A nanobody against gamma-soluble NSF attachment protein, edit by edit

The target is gamma-soluble NSF attachment protein from Rhabditida: MQEPGRVCQLTTALVLVQLARGDSVAAMKSFQNSFRCEGFEHSEEARTCNALISTFESGDNKAFQEVLQRPILRTMDNEYLRLMKKLKVEDELKSSEHVGGGAEFVNQEGEEEDEDEDLK

The starting binder is a nanobody, numbered sequentially along its chain: QVQLQESGGGLVQAGGSLRLSCAASGGTSGINSMGWFRQAPGKEREFVAASIRILGSTYYADSVRGRFTISRDNAKNTVYLEMNSLKPEDTAVYYCAASSFLFLSENTQSLVDFWGQGTQVTVSS

Here is the predicted structure of the unmutated complex.
């Protein structure tokens, strides 16, 4: 059985990457699978991942950004801190009725893939 | 505070059907999953089914998959458990459960924030 800390860190990183790609279904599955490891349910990482996914899905970028400011996320390696700077929730009031959110699947090469995963 | 009110239990013959209801009231905005656990006399409480508010996902224990269906009515803050093809082994007290987490299963019973009082289901042979 892996130590809860290692499962918690892996799960958190995976959820962040999956949300950055706009794949909240994958993020939720990864989160749910981590409950197979004893102790994950009591971890701060579990509570934080739960909040990340739920605020992302609700379309509330203000709440989502508040979760990203939690100390547990601010202590992650620099690559994840840089990812979190780009991470945002698409405008919740338009994405459910319009094709706006994530609609730009394929950008021109000159379109700076920097916005790449933050679309959503 | 969240309050859960179950109804719909009773006595039914094997092969029969029952529909359980659980209405949530109070400060329900923090609830992300609702579901059912059950406990037969002398046994541990076990997971039956869960409905996740976000994404509409549902999960079932293997012993009830294909026979039980969980659903919800958002306007009433109510979840339902349609139990078909009932067996004597389904006899138990059924408890409604609610959690702030996006997942409920046999491994996450400790994450249940609120429990109902329980409703008895008895399946006669």
């Amino acid at each position: 059985m892996q130590e809860p800390g290692r499962v918690c860190q892996l799960t958190t990183a995976l959820v962040l990457v999956q949300l950055a790609r706009g794949d909240s279904v994958a993020a939720m599955k990864s989160f749910q699978n981590s409950f197979r490891c004893e102790g994950f349910e009591h971890s701060e990482e579990a509570r934080t991942c739960n909040a990340l996914i739920s605020t992302f899905e609700s379309g509330d970028n203000k709440a989502f950004q508040e979760v990203l400011q939690r100390p547990i996320l601010r202590t992650m390696d620099n690559e994840y801190l840089r990812l979190m700077k780009k991470l945002k929730v698409e405008d919740e009031l338009k994405s459910s009725e319009h094709v706006g959110g994530g609609a730009e699947f394929v950008n021109q090469e000159g379109e700076e893939e920097d916005e790449d995963e933050d679309l959503k | 505070q969240v309050q859960l009110q179950e109804s719909g239990g009773g006595l039914v013959q094997a092969g029969g059907s029952l529909r359980l209801s659980c209405a949530a009231s109070g400060g329900t905005s923090g609830i992300n999953s609702m579901g059912w656990f059950r406990q037969a006399p002398g046994k541990e409480r076990e997971f039956v089914a869960a409905s996740i508010r976000i994404l509409g996902s549902t999960y079932y224990a293997d012993s009830v998959r294909g026979r039980f269906t969980i659903s919800r009515d958002n306007a009433k803050n109510t979840v339902y458990l349609e139990m078909n093809s009932l067996k004597p082994e389904d006899t138990a007290v059924y408890y409604c459960a609610a959690s702030s987490f996006l997942f409920l299963s046999e491994n996450t019973q400790s994450l249940v924030d609120f429990w109902g009082q329980g409703t008895q289901v008895t399946v006669s042979s």

Every structure and every effect on binding described here is computed from models, and none has been tested by experiment.

1. What happens when a flat aromatic ring replaces a branched side chain in CDR2? The edit is L55F. In the starting design, the binder's L55 rests against V25, M28 and E57 of the target. With F55 the design is predicted to bind more tightly, and it becomes the working design. F55 keeps all three neighbors and adds the target's S24. The larger ring probably covers more of this surface, although nearby contacts of I54 and L102 also rearrange a little.

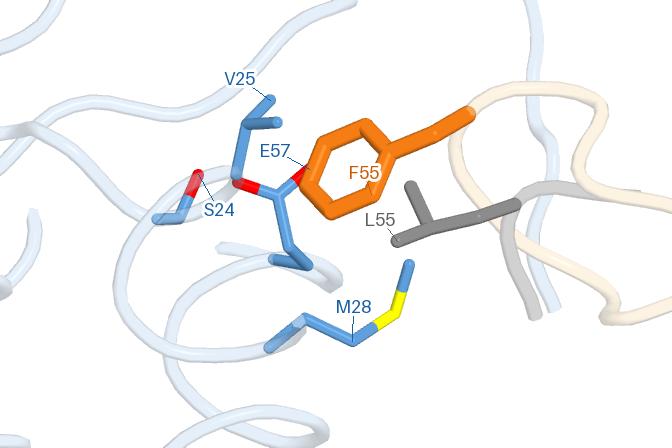
Close-up of L55F, with the old side chain gray, the new one orange and the target's S24, V25, M28 and E57 blue. Each close-up shows one of several predicted models, with close polar atoms joined by dashes; the text goes by what most predictions agree on, which may be fewer bonds.

2. Can positive charge serve CDR2, where the target offers the acidic E57? This design combines I54V, F55R and N107R. I54 touches the target's M28 and E57, F55 covers S24, V25, M28 and E57, and N107 in CDR3 has no steady contact. The design is predicted to bind more weakly, so the working design stays. R55 does form a salt bridge with E57 and a hydrogen bond to S24, but it loses M28, as does V54. R107 only grazes F35 and E41. The new charge pairing may not repay the lost greasy contact, though three edits are mixed here.

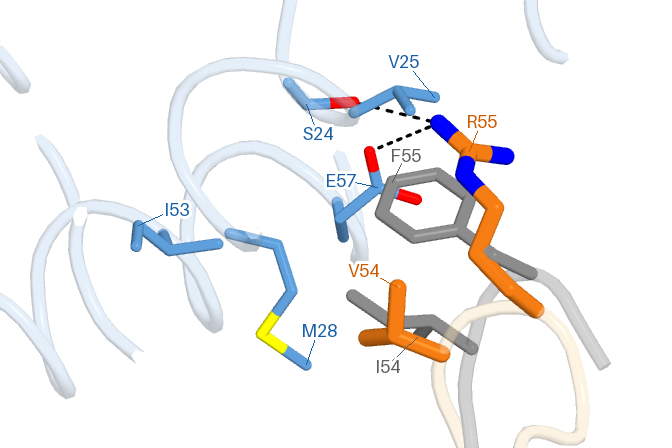
Close-up of F55R and I54V beside the target's S24, V25, M28, I53 and E57.

3. How much does the side chain at position 55 matter if its neighbors change too? The edits are I54L, F55G and S100D. I54 and F55 hold the contacts just described, while S100 in CDR3 hydrogen-bonds to the target's N50 through its backbone. This design is expected to hurt binding and is set aside. G55 has no side chain and makes no steady contact. L54 trades M28 for S54, and D100 keeps the backbone bond. The bare glycine is a plausible cause, but the trio cannot prove it.

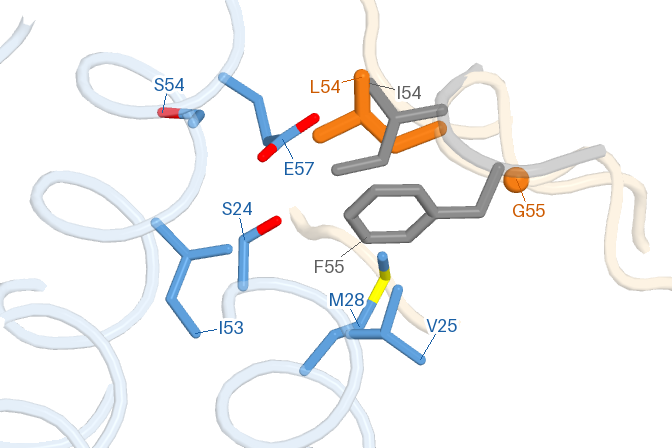
Close-up of I54L and F55G beside the target's S24, V25, M28, I53, S54 and E57.

4. Does trimming one carbon from I54 make a difference by itself? I54V is the only edit, and I54 touches the target's M28 and E57. The design is predicted to bind more weakly, and the working design is kept. V54 holds on to E57 but no longer reaches M28, which fits its smaller size. The binder also settles differently: L102 loses its backbone hydrogen bond to Q32, while F55 gains I53 and L102 gains N50.

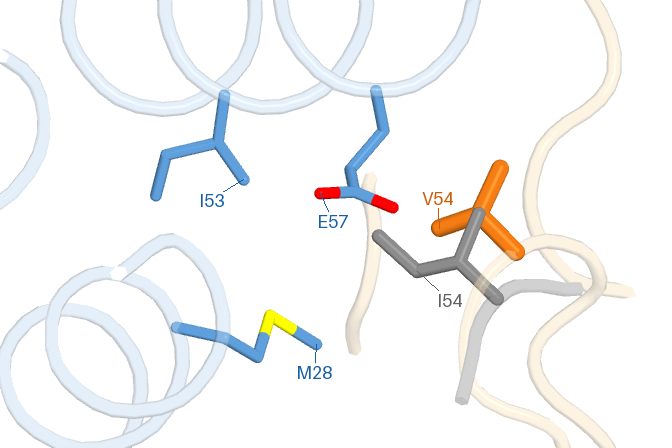
Close-up of I54V beside the target's M28, I53 and E57.

5. Can the greasy residues of CDR3 be reshuffled? The edits are F101L, L102F and L111F. F101 sits among the target's F31, F35, A46, R47 and N50. L102 touches M28, I53 and S54, with backbone hydrogen bonds to Q32 and N50, and L111 meets F35 and E41. The design is predicted to bind far more weakly and is dropped. The model gives no trustworthy placement for the new side chains, so their contacts cannot be read. All three remain hydrophobic, which suggests that shape and size matter here as well as greasiness.

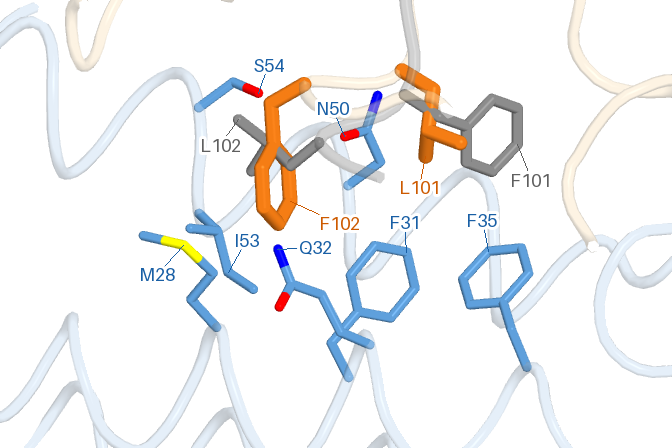
Close-up of L102F and F101L beside the target's M28, F31, Q32, F35, N50, I53 and S54.

6. What if CDR2 and CDR3 both change, with aromatic rings arriving at two positions? The edits are S57Y, F101W and F103I. S57 only brushes the target's M28, F101 lies among F31, F35, A46, R47 and N50, and F103 meets Q32 and F35. Together they are expected to help, and this becomes the working design. Y57 now reaches V25, M28 and K29, while W101 and I103 keep the same neighbors as before. The clearest new contact is Y57's, probably because tyrosine is much larger than serine, but the gain cannot be assigned to any one edit.

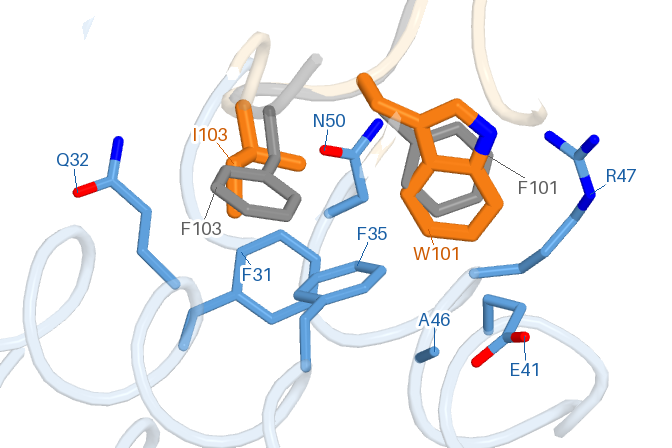
Close-up of F101W and F103I beside the target's F31, Q32, F35, E41, A46, R47 and N50.

7. Is the ring at position 55 still needed once Y57 is next door? F55L tests this alone. F55 now touches the target's S24, V25, M28, I53 and E57. The design is predicted to bind far more weakly, and F55 stays. L55 keeps only M28, and Y57 loses V25 as the binder moves. Leucine is smaller than phenylalanine and probably cannot cover the same area.

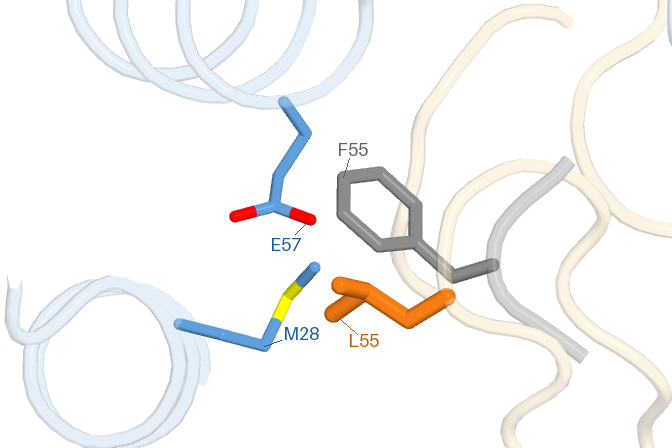
Close-up of F55L, with the old binder laid onto the new pose, beside the target's M28 and E57.

8. Would arginine at 55 fare differently in this newer setting? The edits are F55R, Y57V and L102I. F55 has its five target neighbors, and Y57 touches V25, M28 and K29. L102 meets F31, N50, I53 and S54 and makes backbone hydrogen bonds to Q32 and N50. Binding is predicted to be far weaker, so the working design does not change. R55 merely grazes the target's V25 and V106, V57 keeps only M28, and I102 loses the bond to Q32. Contact shrinks at all three positions, which may explain the drop without singling out an edit.

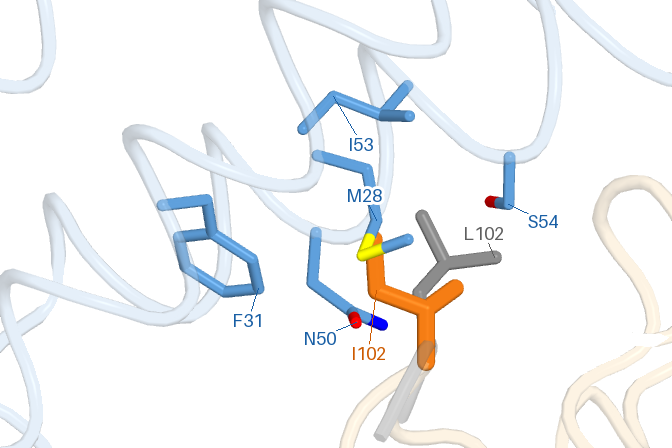
Close-up of L102I beside the target's M28, F31, N50, I53 and S54.

9. Can position 102 tolerate a small polar residue? L102S is the sole edit, replacing a leucine that touches the target's F31, N50, I53 and S54 and bonds through its backbone to Q32 and N50. The design is predicted to bind far more weakly and goes no further. S102 retains only the backbone hydrogen bond to N50. Serine is likely too small and too polar to replace leucine's hydrophobic contact, and bonds made by Y59 and S100 vanish as well.

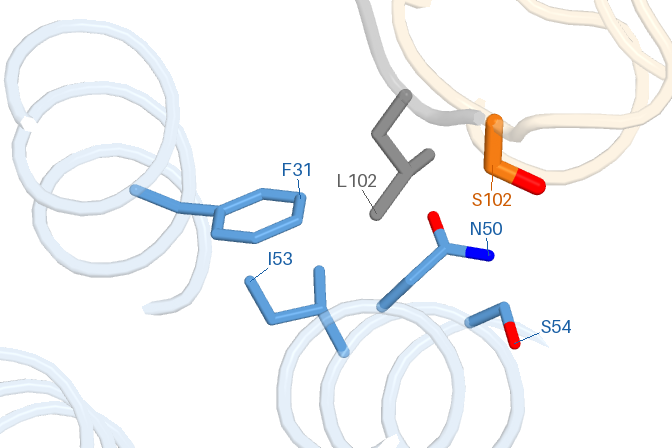
Close-up of L102S beside the target's F31, N50, I53 and S54.

10. Does W101 do anything that phenylalanine would not? The edits are F55G, W101F and Q109F. F55 has its five target neighbors, W101 lies among F31, F35, A46, R47 and N50, and Q109 has no steady contact. This design is expected to hurt binding and is not adopted. F101 touches the same five residues as W101, F109 still finds nothing steady, and G55 loses its contacts altogether. The missing side chain at 55 is the most visible loss, but the effect of W101F remains unresolved.

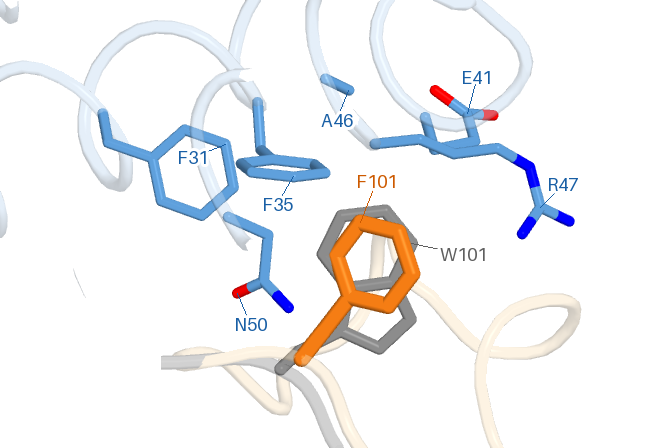
Close-up of W101F beside the target's F31, F35, E41, A46, R47 and N50.

11. What if three hydrophobic positions are altered more gently? The edits are F55A, I103T and L111M. F55 has its five target neighbors, I103 meets Q32 and F35, and L111 meets F35 and E41. The prediction is far weaker binding, and the working design stands. A55 only skims V25 and E57, T103 keeps F35 but not Q32, and M111 holds both of its neighbors. Alanine's small size probably costs contact at 55, although I103T may contribute too.

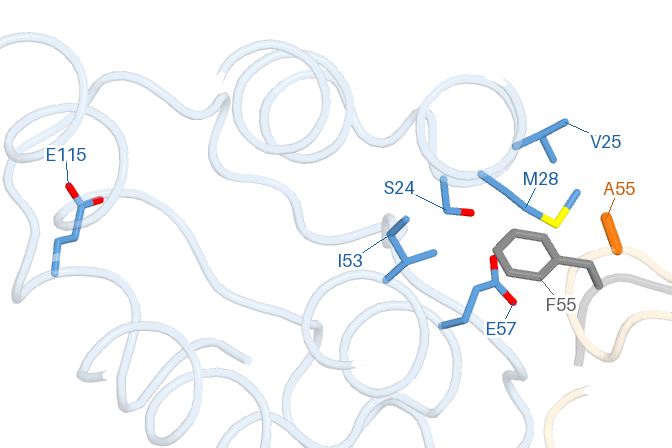
Close-up of F55A beside the target's S24, V25, M28, I53, E57 and E115.

12. Can a polar side chain take the place of W101? W101Q is tried alone, against the target's F31, F35, A46, R47 and N50. The design is predicted to bind far more weakly and is rejected. The model offers no reliable placement for Q101, so there are no new contacts to interpret. Glutamine is polar and lacks an aromatic ring, which likely suits a site containing F31 and F35 poorly.

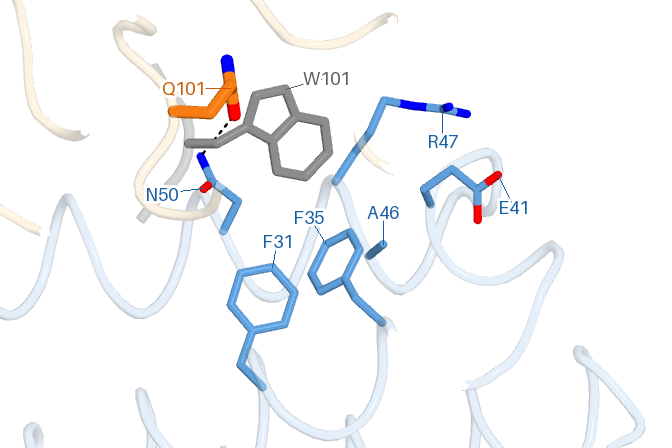
Close-up of W101Q beside the target's F31, F35, E41, A46, R47 and N50.

13. Could lysine work at position 55, with V54 beside it? The edits are I54V, F55K and S100H. I54 touches the target's S54 and E57, F55 has its five neighbors, and S100 makes its backbone hydrogen bond to N50. This design is predicted to bind more tightly and becomes the working design. K55 forms a salt bridge and a backbone hydrogen bond with E57 and still touches V25. V54 now meets S24, V25, M28 and E57, and H100 keeps the bond to N50. Opposite charges plausibly help at E57, but R55 made a salt bridge there in a weaker design, so charge alone is not the answer.

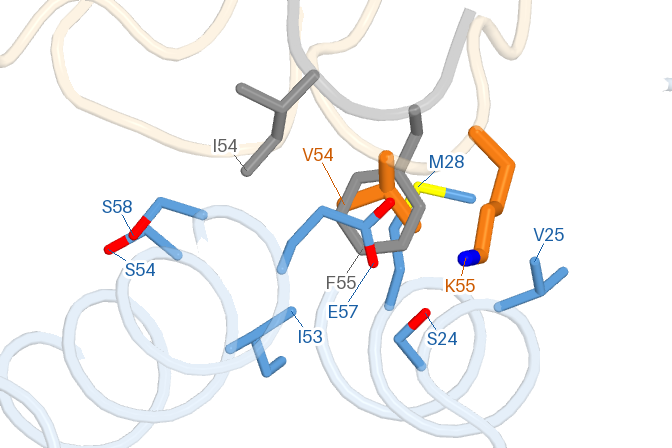
Close-up of F55K and I54V beside the target's S24, V25, M28, I53, S54, E57 and S58.

14. Is valine close enough to leucine at position 102? L102V is the only edit. L102 touches the target's F31, N50, I53 and S54, with backbone hydrogen bonds to Q32 and N50. Binding is predicted to be far weaker, and L102 is retained. V102 touches the same four residues but loses the bond to Q32, and the salt bridge between K55 and E57 disappears. Valine's shorter side chain may fill the space less well, though the contacts alone hardly account for so large a drop.

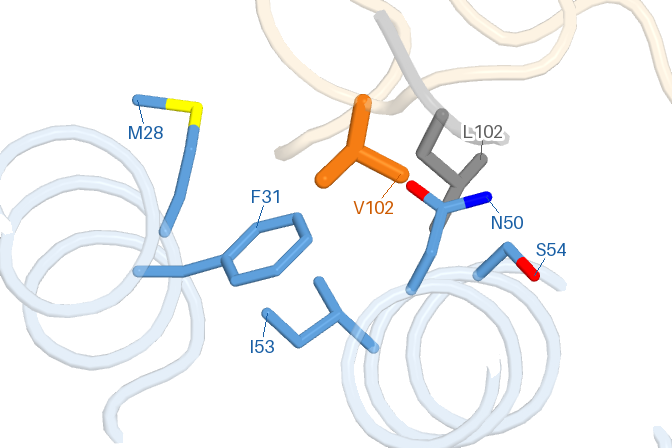
Close-up of L102V beside the target's M28, F31, N50, I53 and S54.

15. Does an aromatic ring improve the edge of CDR3? L111Y replaces a leucine that touches the target's F35 and E41. The design is predicted to bind about as well as before, so the working design is left as it is. Y111 meets the same two residues. Both side chains can offer hydrophobic contact to F35, which may be why the exchange is nearly neutral.

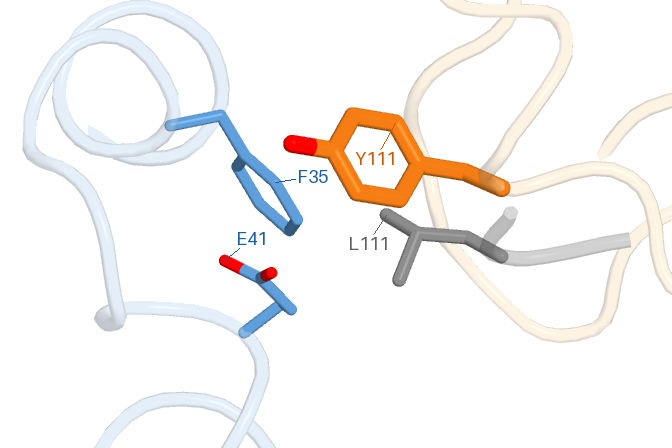
Close-up of L111Y beside the target's F35 and E41.

The best design overall is the one that brought in I54V, F55K and S100H. Compared with the starting binder it carries I54V, L55K, S57Y, S100H, F101W and F103I, and it is predicted to bind far more tightly: QVQLQESGGGLVQAGGSLRLSCAASGGTSGINSMGWFRQAPGKEREFVAASIRVKGYTYYADSVRGRFTISRDNAKNTVYLEMNSLKPEDTAVYYCAASHWLILSENTQSLVDFWGQGTQVTVSS

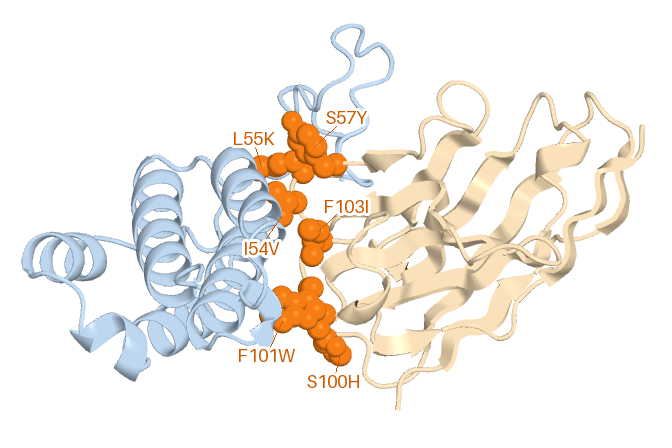
The whole complex, with the target pale blue, the binder pale orange and the side chains that differ from the start shown as orange spheres.

What does this target want from a binder? The predictions favor a CDR3 anchored by two hydrophobic residues. Position 101 calls for a large aromatic among F31, F35, A46, R47 and N50: glutamine alone is very costly there, while tryptophan's edge over phenylalanine is never isolated. Position 102 calls for leucine, since serine and valine each fail badly alone, and isoleucine and phenylalanine appear only in losing combinations.

In CDR2, position 55 needs reach. Phenylalanine beats leucine in both direct comparisons, and lysine facing E57 belongs to the best design, but glycine, alanine and arginine appear only in weaker combinations. Position 54 depends on its surroundings: valine hurts alone beside F55, yet is part of the winning trio with K55. Tyrosine at 57 and isoleucine at 103 arrive with a gain, though neither is tested alone. Position 100 keeps its backbone bond to N50 with serine, aspartate or histidine, and position 111 accepts leucine or tyrosine about equally.

The predictions advise against small or polar residues at 101 and 102, and against trusting a salt bridge at 55 to make up for lost contact elsewhere.